Variants of a minibinder against an Erwiniaceae acyl-CoA thioesterase

The starting design is a 79-residue minibinder that lays two helices against an acyl-CoA thioesterase from Erwiniaceae. All structures and outcomes here are computed predictions, not laboratory measurements.

Target sequence: MKRYPWFKNKPCLDGSPCPYPLEFAVERVSRFEEVDSIHVVWHGHYASYFEDARVALGEHFGIGYSTLCRERTPAPVKQMFVDYHSPLAFAERCRIIARLHWCEAARMNMSYQIFSVPHHKMVARGYTVQMFTLPGGMYFVEQPAFYAAFCQRWKSGLLQTLSAGK

Starting binder sequence: SMAGLTSSERKIVLAIDQIKDLEEDMKQRNERDREQGVPPEERRRRARARRRQFIRDAALVLAQYAILLAEDAIAEALS

The predicted pose of the binder on its target:
Amino acid sequence: MKRYPWFKNKPCLDGSPCPYPLEFAVERVSRFEEVDSIHVVWHGHYASYFEDARVALGEHFGIGYSTLCRERTPAPVKQMFVDYHSPLAFAERCRIIARLHWCEAARMNMSYQIFSVPHHKMVARGYTVQMFTLPGGMYFVEQPAFYAAFCQRWKSGLLQTLSAGK
Amino acid sequence: SMAGLTSSERKIVLAIDQIKDLEEDMKQRNERDREQGVPPEERRRRARARRRQFIRDAALVLAQYAILLAEDAIAEALS
């Protein structure tokens, strides 16, 4: 049984190896309003932690929210998965790593890992699938032109040198 | 050298793949209802609604594919 019909790391259609995922990391300190009565972050907030890393990755590579707005190609989250490993305490620093995975379809498939900085252990992991939409909410079959161009730069190896900054 | 997919061949591969993913998504949602103990009558109602939505969505994918092919044919004729 397939658990992830939309999150697929599809091979390049020309048969070549897929480029490595693009990676970006941010740090976050848990906030008071996120902590429950037992002094740990309520697990429902980890979607916003993923979002912090996703936004940062997008801005770093020039495919973020401002670009999607300019190109009039919104990419709403179609699917999200979260796997909880260990709790995050109040005021605990964490590192959130987002990875954009290669996909030939008009999707942004992103995975996430959240690590506790002081305890050096995984707090949570997961993924999101975003799908580009046309006016009226219909999903693109083919990548919008700006994203196809981005994917060509990624496949050619140029973006990998840009992702080494952290 | 790589296996040469024409622009048209790439488009149909992507369209078919999207339709397959839509179908799998529908099947998984129906199975989740069964696993969660949704009563049989409600499961049938949801499954019928999902099948209608799948048919509409698949038709939109094929319409988008047909438009893309028509654009290619017009561009070729004008070249």
């Amino acid at each position: 049984m397939k658990r992830y019909p939309w999150f697929k790391n599809k091979p390049c259609l020309d048969g070549s190896p897929c480029p490595y995922p693009l990676e970006f990391a941010v740090e976050r300190v848990s906030r008071f309003e996120e902590v429950d009565s037992i002094h740990v972050v309520w697990h429902g907030h980890y979607a916003s932690y993923f979002e912090d890393a996703r936004v940062a990755l997008g801005e770093h590579f020039g495919i973020g929210y401002s670009t999607l707005c300019r190109e009039r190609t919104p990419a709403p989250v179609k699917q999200m998965f979260v796997d909880y490993h260990s709790p995050l305490a109040f005021a605990e620093r964490c590192r959130i790593i987002a990875r954009l995975h290669w996909c030939e379809a008009a999707r942004m498939n992103m995975s996430y890992q959240i690590f506790s900085v002081p305890h050096h252990k995984m707090v949570a992991r997961g993924y999101t699938v975003q799908m580009f939409t046309l006016p009226g909410g219909m999903y693109f079959v083919e990548q919008p032109a700006f994203y196809a161009a981005f994917c060509q730069r990624w496949k050619s190896g140029l973006l990998q040198t840009l992702s080494a900054g952290k | 050298s790589m296996a040469g997919l024409t622009s048209s061949e790439r488009k149909i591969v992507l369209a078919i793949d999207q339709i397959k993913d839509l179908e799998e998504d529908m099947k998984q949602r129906n199975e989740r209802d069964r696993e969660q103990g949704v009563p049989p009558e409600e499961r049938r109602r949801r499954a019928r609604a999902r099948r209608r939505q799948f048919i509409r969505d698949a038709a939109l994918v094929l319409a988008q594919y047909a438009i893309l092919l028509a654009e290619d044919a017009i561009a070729e004729a004008l070249s």

On the binder's first helix, Asp21 forms salt bridges with target Lys8, Lys10 and Arg107, while Leu14 and Leu22 rest against target Leu13 and Trp6, respectively. Its second helix follows the target loop from Met138 to Val141. Each mutant is made from and compared with the working design, the best so far.

Binder Glu24 rests on target Pro5, and binder Leu68 grazes target Glu142. Does E24H/L68F make a weaker binder? Yes, it is predicted to be weaker. No reliable bound structure emerges, leaving the cause unclear.

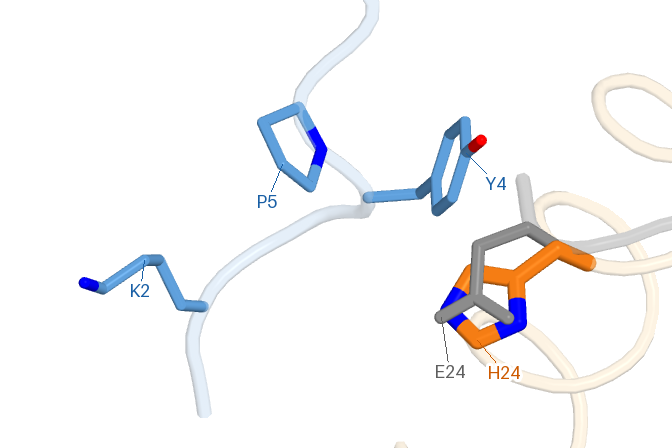
E24H near target Lys2, Tyr4 and Pro5, with the old side chain gray, the new one orange and target residues blue. Dashes in these pictures mark polar contacts in a single prediction; the text follows the consensus of the predictions, so the two can differ.

Binder Leu5 touches target Leu13, and binder Gln64 hydrogen-bonds to the backbone of target Tyr139 and Val141. Would L5V/Q64L tighten or loosen the grip? Loosen it greatly, by prediction. The new contacts are uncertain, but leucine's side chain cannot make those hydrogen bonds, which may matter in this arrangement.

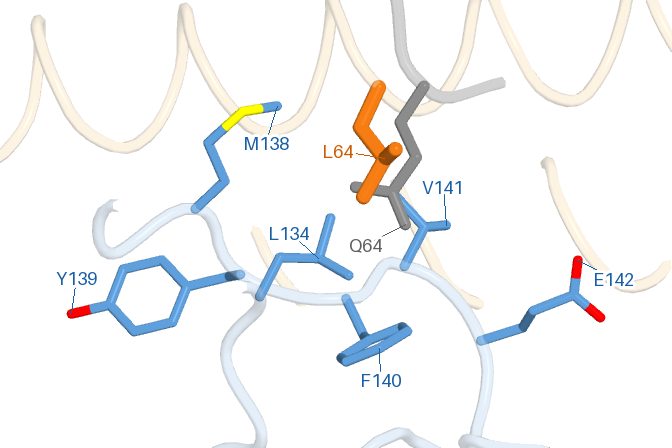
Q64L beside target Tyr139, Phe140 and Val141.

What's the verdict on D21R/Q64V, which replaces the binder's salt-bridging aspartate and that same glutamine? Unfavorable, with far weaker predicted binding. The mutant has no dependable placement. Arginine may repel the target's basic residues, and valine lacks a hydrogen-bonding side chain, so either could contribute.

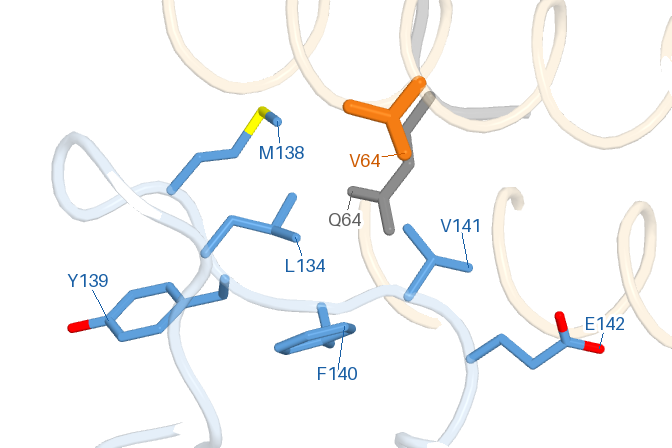
Q64V laid onto the earlier design's pose, beside target Tyr139, Phe140 and Val141.

Consider L5I/E35I, where binder Leu5 meets target Leu13 and binder Glu35 has no lasting partner. Does it raise, lower or preserve binding? It roughly preserves predicted binding. Binder Ile5 only brushes target Leu13 and binder Ile35 stays unengaged, suggesting that neither position contributes much.

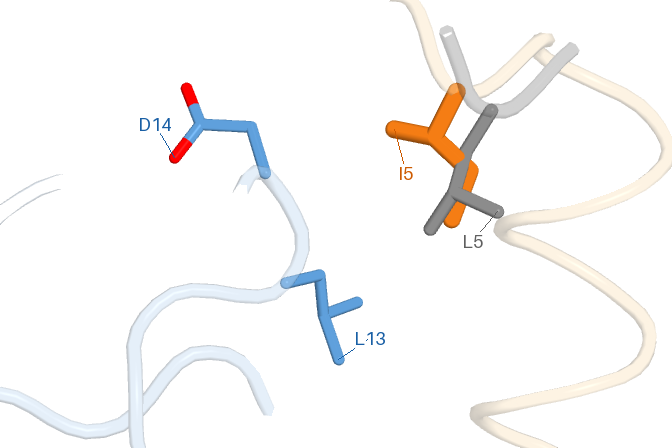
L5I beside target Leu13 and Asp14.

Binder Met2 grazes target Asp14, and binder Leu14 leans on target Leu13. Should we worry that M2V/L14F might harm binding? Yes, binding is predicted to worsen. With no trustworthy structure, crowding by the phenylalanine ring is only a guess.

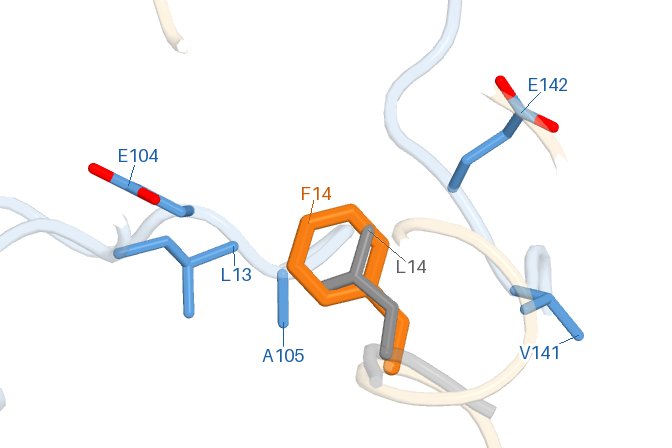
L14F among target Leu13, Ala105 and Val141.

Binder Ala58 makes no steady contact, whereas binder Gln64 holds the target loop's backbone. Would swapping the working design for A58V/Q64Y improve it? No, a large setback is predicted. The placement is unresolved, but tyrosine may be unable to stand in for glutamine as the helix sits here.

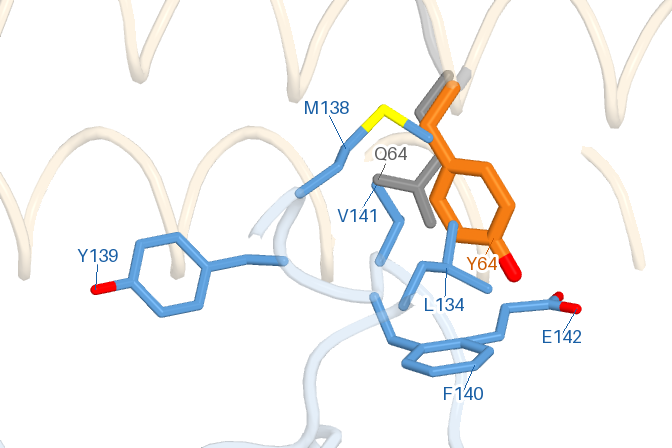
Q64Y beside target Met138, Tyr139 and Val141.

Binder Arg10 pairs with target Glu104 and touches target Leu13, while binder Gln28 meets target Pro5. Does R10Y/Q28W make a weaker binder? Yes, weaker binding is expected. No clear pose results, though losing the salt bridge is a plausible cost.

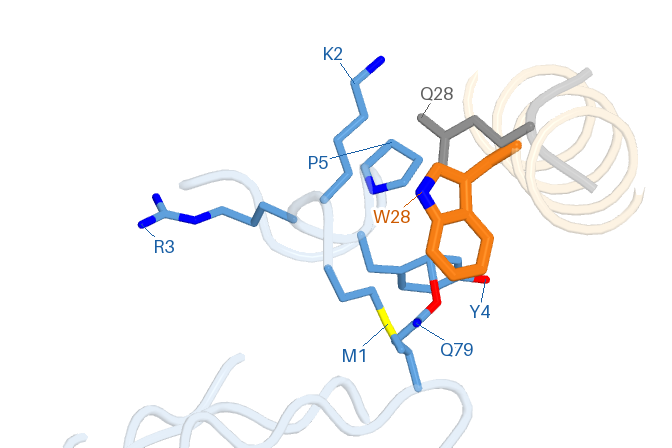
Q28W near target Tyr4, Pro5 and Gln79.

Binder Gln18 lightly touches target Arg107, Met131 and Tyr139 through Val141, and binder Glu24 meets target Pro5. Would Q18Y/E24Y tighten or loosen the grip? Loosen it, in the model. The rings may be hard to accommodate, but there are no reliable contacts to confirm this.

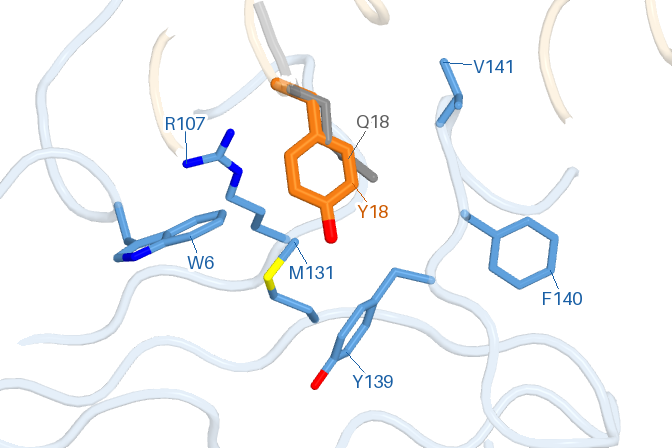
Q18Y among target Trp6, Arg107 and Met131.

What's the verdict on M2S/L14M, at the binder positions beside target Asp14 and Leu13? Unfavorable, with weaker computed binding and no settled pose. Both mutants replacing binder Leu14 fare worse, hinting that its shape matters, but both also replace binder Met2.

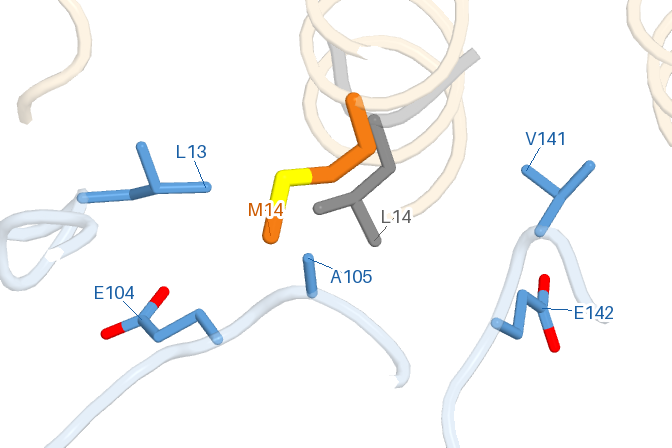
L14M among target Leu13, Ala105 and Val141.

Consider R10Q/Q18Y, which removes the charge paired with target Glu104 and enlarges the lightly engaged binder Gln18. Does it raise, lower or preserve binding? It lowers predicted binding, so the starting sequence remains the working design. Without a credible pose, lost charge and added bulk are both possible causes.

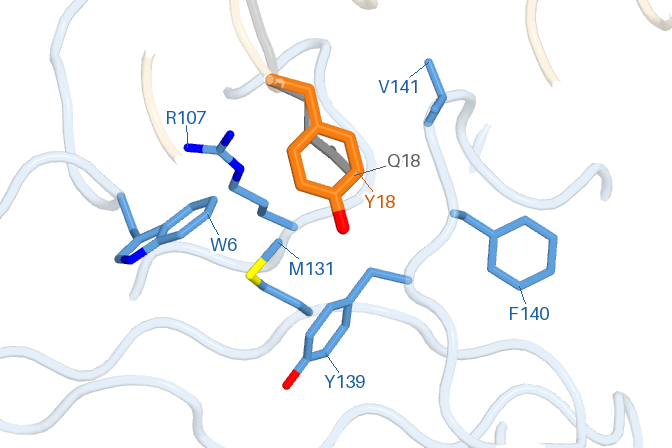
Q18Y near target Arg107, Met131 and Phe140.

Binder Val13 skims target Leu13, and binder Glu35 has no stable contact. Should we worry that V13W/E35L might wreck binding? No, it seems to leave predicted binding alone. Binder Trp13 lies against target Pro11 and Leu13, while binder Leu35 remains free. The added contact apparently offers little, and neither replacement is kept.

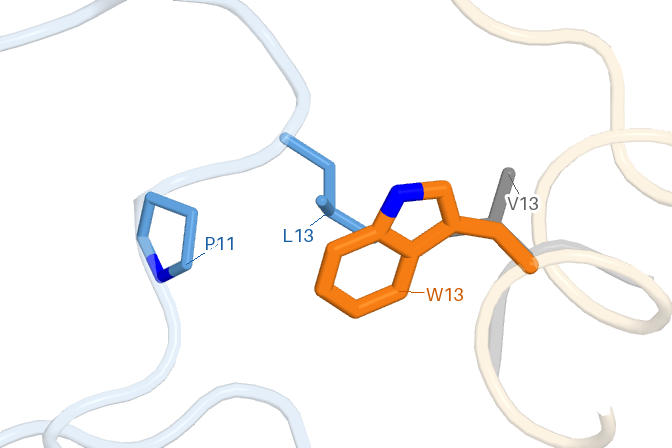
V13W beside target Pro11 and Leu13.

Binder Arg32 has no steady partner, while binder Gln64 bonds to the target backbone and rests on target Phe140 and Val141. Would swapping the working design for R32N/Q64N improve it? Yes, a large improvement is predicted, and this becomes the working design.

Binder Asn64 keeps a hydrogen bond to the backbone of target Val141 and nestles against target Leu134, Met138 and Val141, while binder Asn32 finds no lasting contact. The binder shifts, bringing its Ala15 onto target Val141, its Asp17 into a salt bridge with target Arg107, and its Gln18 into a hydrogen bond with the backbone of target Ala106. Binder Lys11 releases target Glu142, and binder Asp21 leaves target Trp6 and Lys8. The shorter amide at position 64 may let the helices seat better, although neither replacement is tested alone.

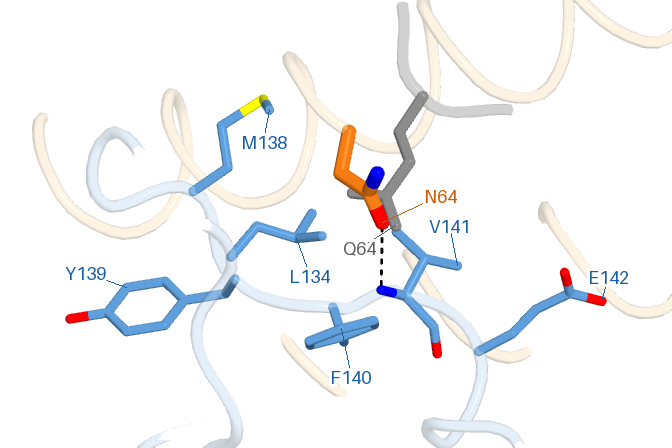
Q64N beside target Leu134, Met138 and Val141.

Binder Arg29 now hydrogen-bonds to the backbone of target Met80, and binder Tyr65 grazes target Val141. Does R29A/Y65L make a weaker binder? Not weaker; it is predicted to be stronger, and both replacements carry forward.

Binder Ala29 only brushes target Gln79 and Tyr127, as binder Leu65 does target Val141. The binder moves again, and its Asp25 gains a backbone hydrogen bond with target Gln79 and a salt bridge with target Arg107. Binder Asp21 trades target Gln79 for Lys10, binder Asp17 loses target Arg107, and binder Leu14 leaves target Ala105. The benefit may be indirect, with smaller side chains permitting a better fit.

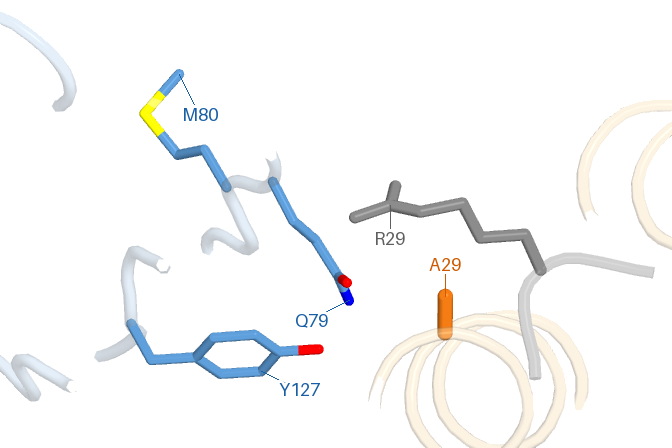
R29A near target Gln79, Met80 and Tyr127.

Binder Asp17 and Asp21 both pair with target Lys10, and the latter aspartate also touches target Arg107. Would D17L/D21E tighten or loosen the grip? Tighten it, by prediction, making this the working design.

Binder Leu17 settles against target Glu104 and Ala105, while binder Glu21 keeps the aspartate's contacts and reaches target Cys103. Binder Leu14 and Leu65 close onto target Val141, although binder Leu60 loses a backbone hydrogen bond with target Tyr139 and binder Asn64 leaves target Leu134. One longer acid may suffice for the lysine, freeing position 17 for nonpolar packing.

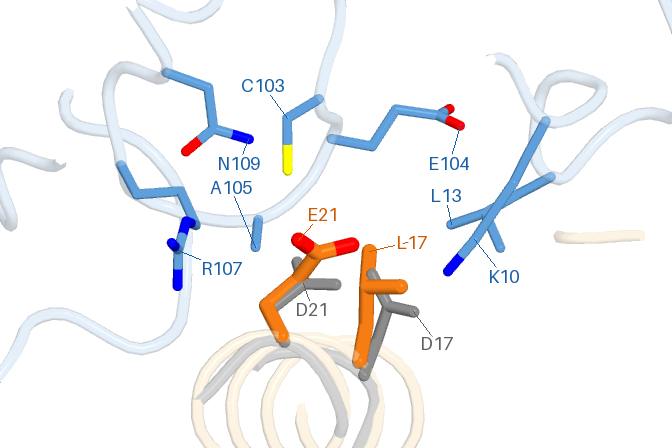
D17L/D21E among target Lys10, Cys103, Glu104, Ala105 and Arg107.

Binder Gln18 hydrogen-bonds to target Arg107 and the backbone of target Ala106. Binder Asp57 pairs with target Lys78 and hydrogen-bonds to target Tyr139. What's the verdict on Q18F/D57F? Unfavorable, with much weaker predicted binding. Binder Phe18 touches target Ala106 and Met131, and binder Phe57 touches target Tyr139, but the polar bonds vanish, along with some packing on target Met138 and Val141. The rings probably cannot repay those losses, though each one's share is unknown.

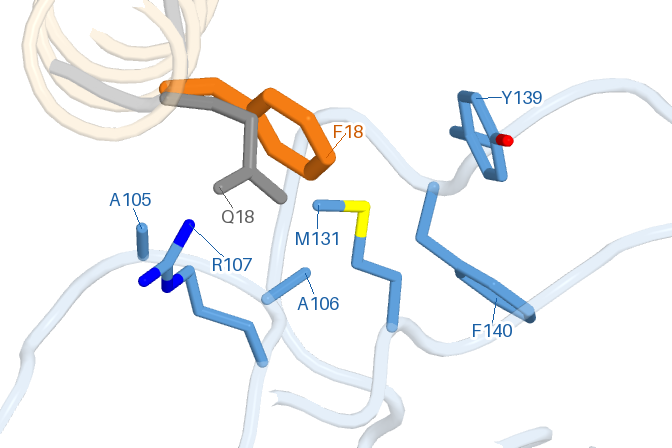
Q18F among target Ala106, Arg107 and Met131.

Consider P39S/N64Y. Binder Pro39 lies in a loop without steady target contact, while binder Asn64 touches target Met138 and Val141 and now bonds to the backbone of target Tyr139. Does the pair raise, lower or preserve binding? It roughly preserves modelled binding and is not kept. Binder Ser39 stays unengaged, and binder Tyr64 loses the hydrogen bond but adds target Leu134. Packing may compensate in this shifted pose, whereas A58V/Q64Y put tyrosine into a different setting.

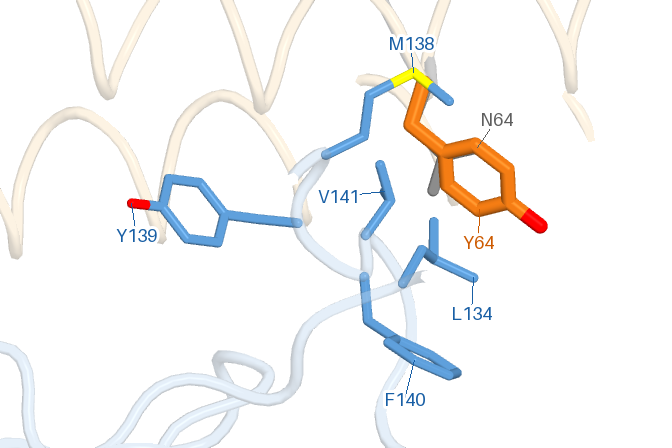
N64Y beside target Leu134, Met138 and Val141.

Binder Gln18 bonds to target Ala106 and Arg107, and binder Val61 rests on target Tyr139. Should we worry that Q18N/V61I might wreck binding? No, predicted binding is about the same, and the working design stands. Binder Asn18 hydrogen-bonds to the backbone of target Ala106 and Val141, suggesting that either amide can serve. Binder Ile61 still meets target Tyr139, and binder Ala15 takes over from Leu65 against target Val141.

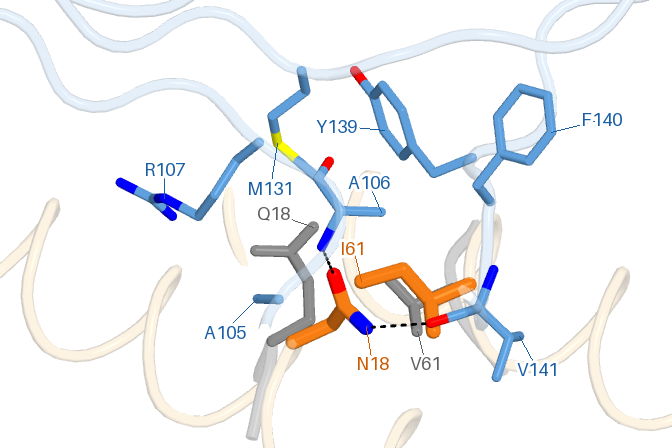
Q18N/V61I near target Ala106, Tyr139 and Val141.

The best design overall carries D17L/D21E/R29A/R32N/Q64N/Y65L. It has a confidently modelled interface and is predicted to bind far better than the start.

Final binder sequence: SMAGLTSSERKIVLAILQIKELEEDMKQANENDREQGVPPEERRRRARARRRQFIRDAALVLANLAILLAEDAIAEALS

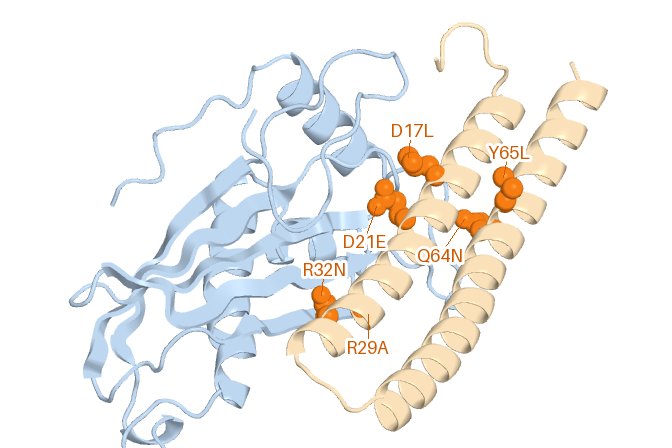
The final complex, with the target pale blue, the binder pale orange and side chains that differ from the start as orange spheres.

On the binder's first helix, the predictions favor leucines at 14 and 17, an amide at 18 for the backbone of target Ala106, and acids at 21 and 25 facing target Lys10 and Arg107. Alanine at 29 and asparagine at 32 accompany predicted gains, the latter ultimately meeting target Phe81 and Tyr127, though neither is tested alone.

On the second helix, they favor an acid at 57 for target Lys78 and Tyr139, nonpolar side chains at 60, 61, 63, 65, 67 and 68 along target Met138, Tyr139 and Val141, and asparagine at 64, where tyrosine is tolerated only in the later design. As far as paired replacements can show, they argue against aromatic rings at 18 or 57, arginine at 21, and leucine or valine at 64.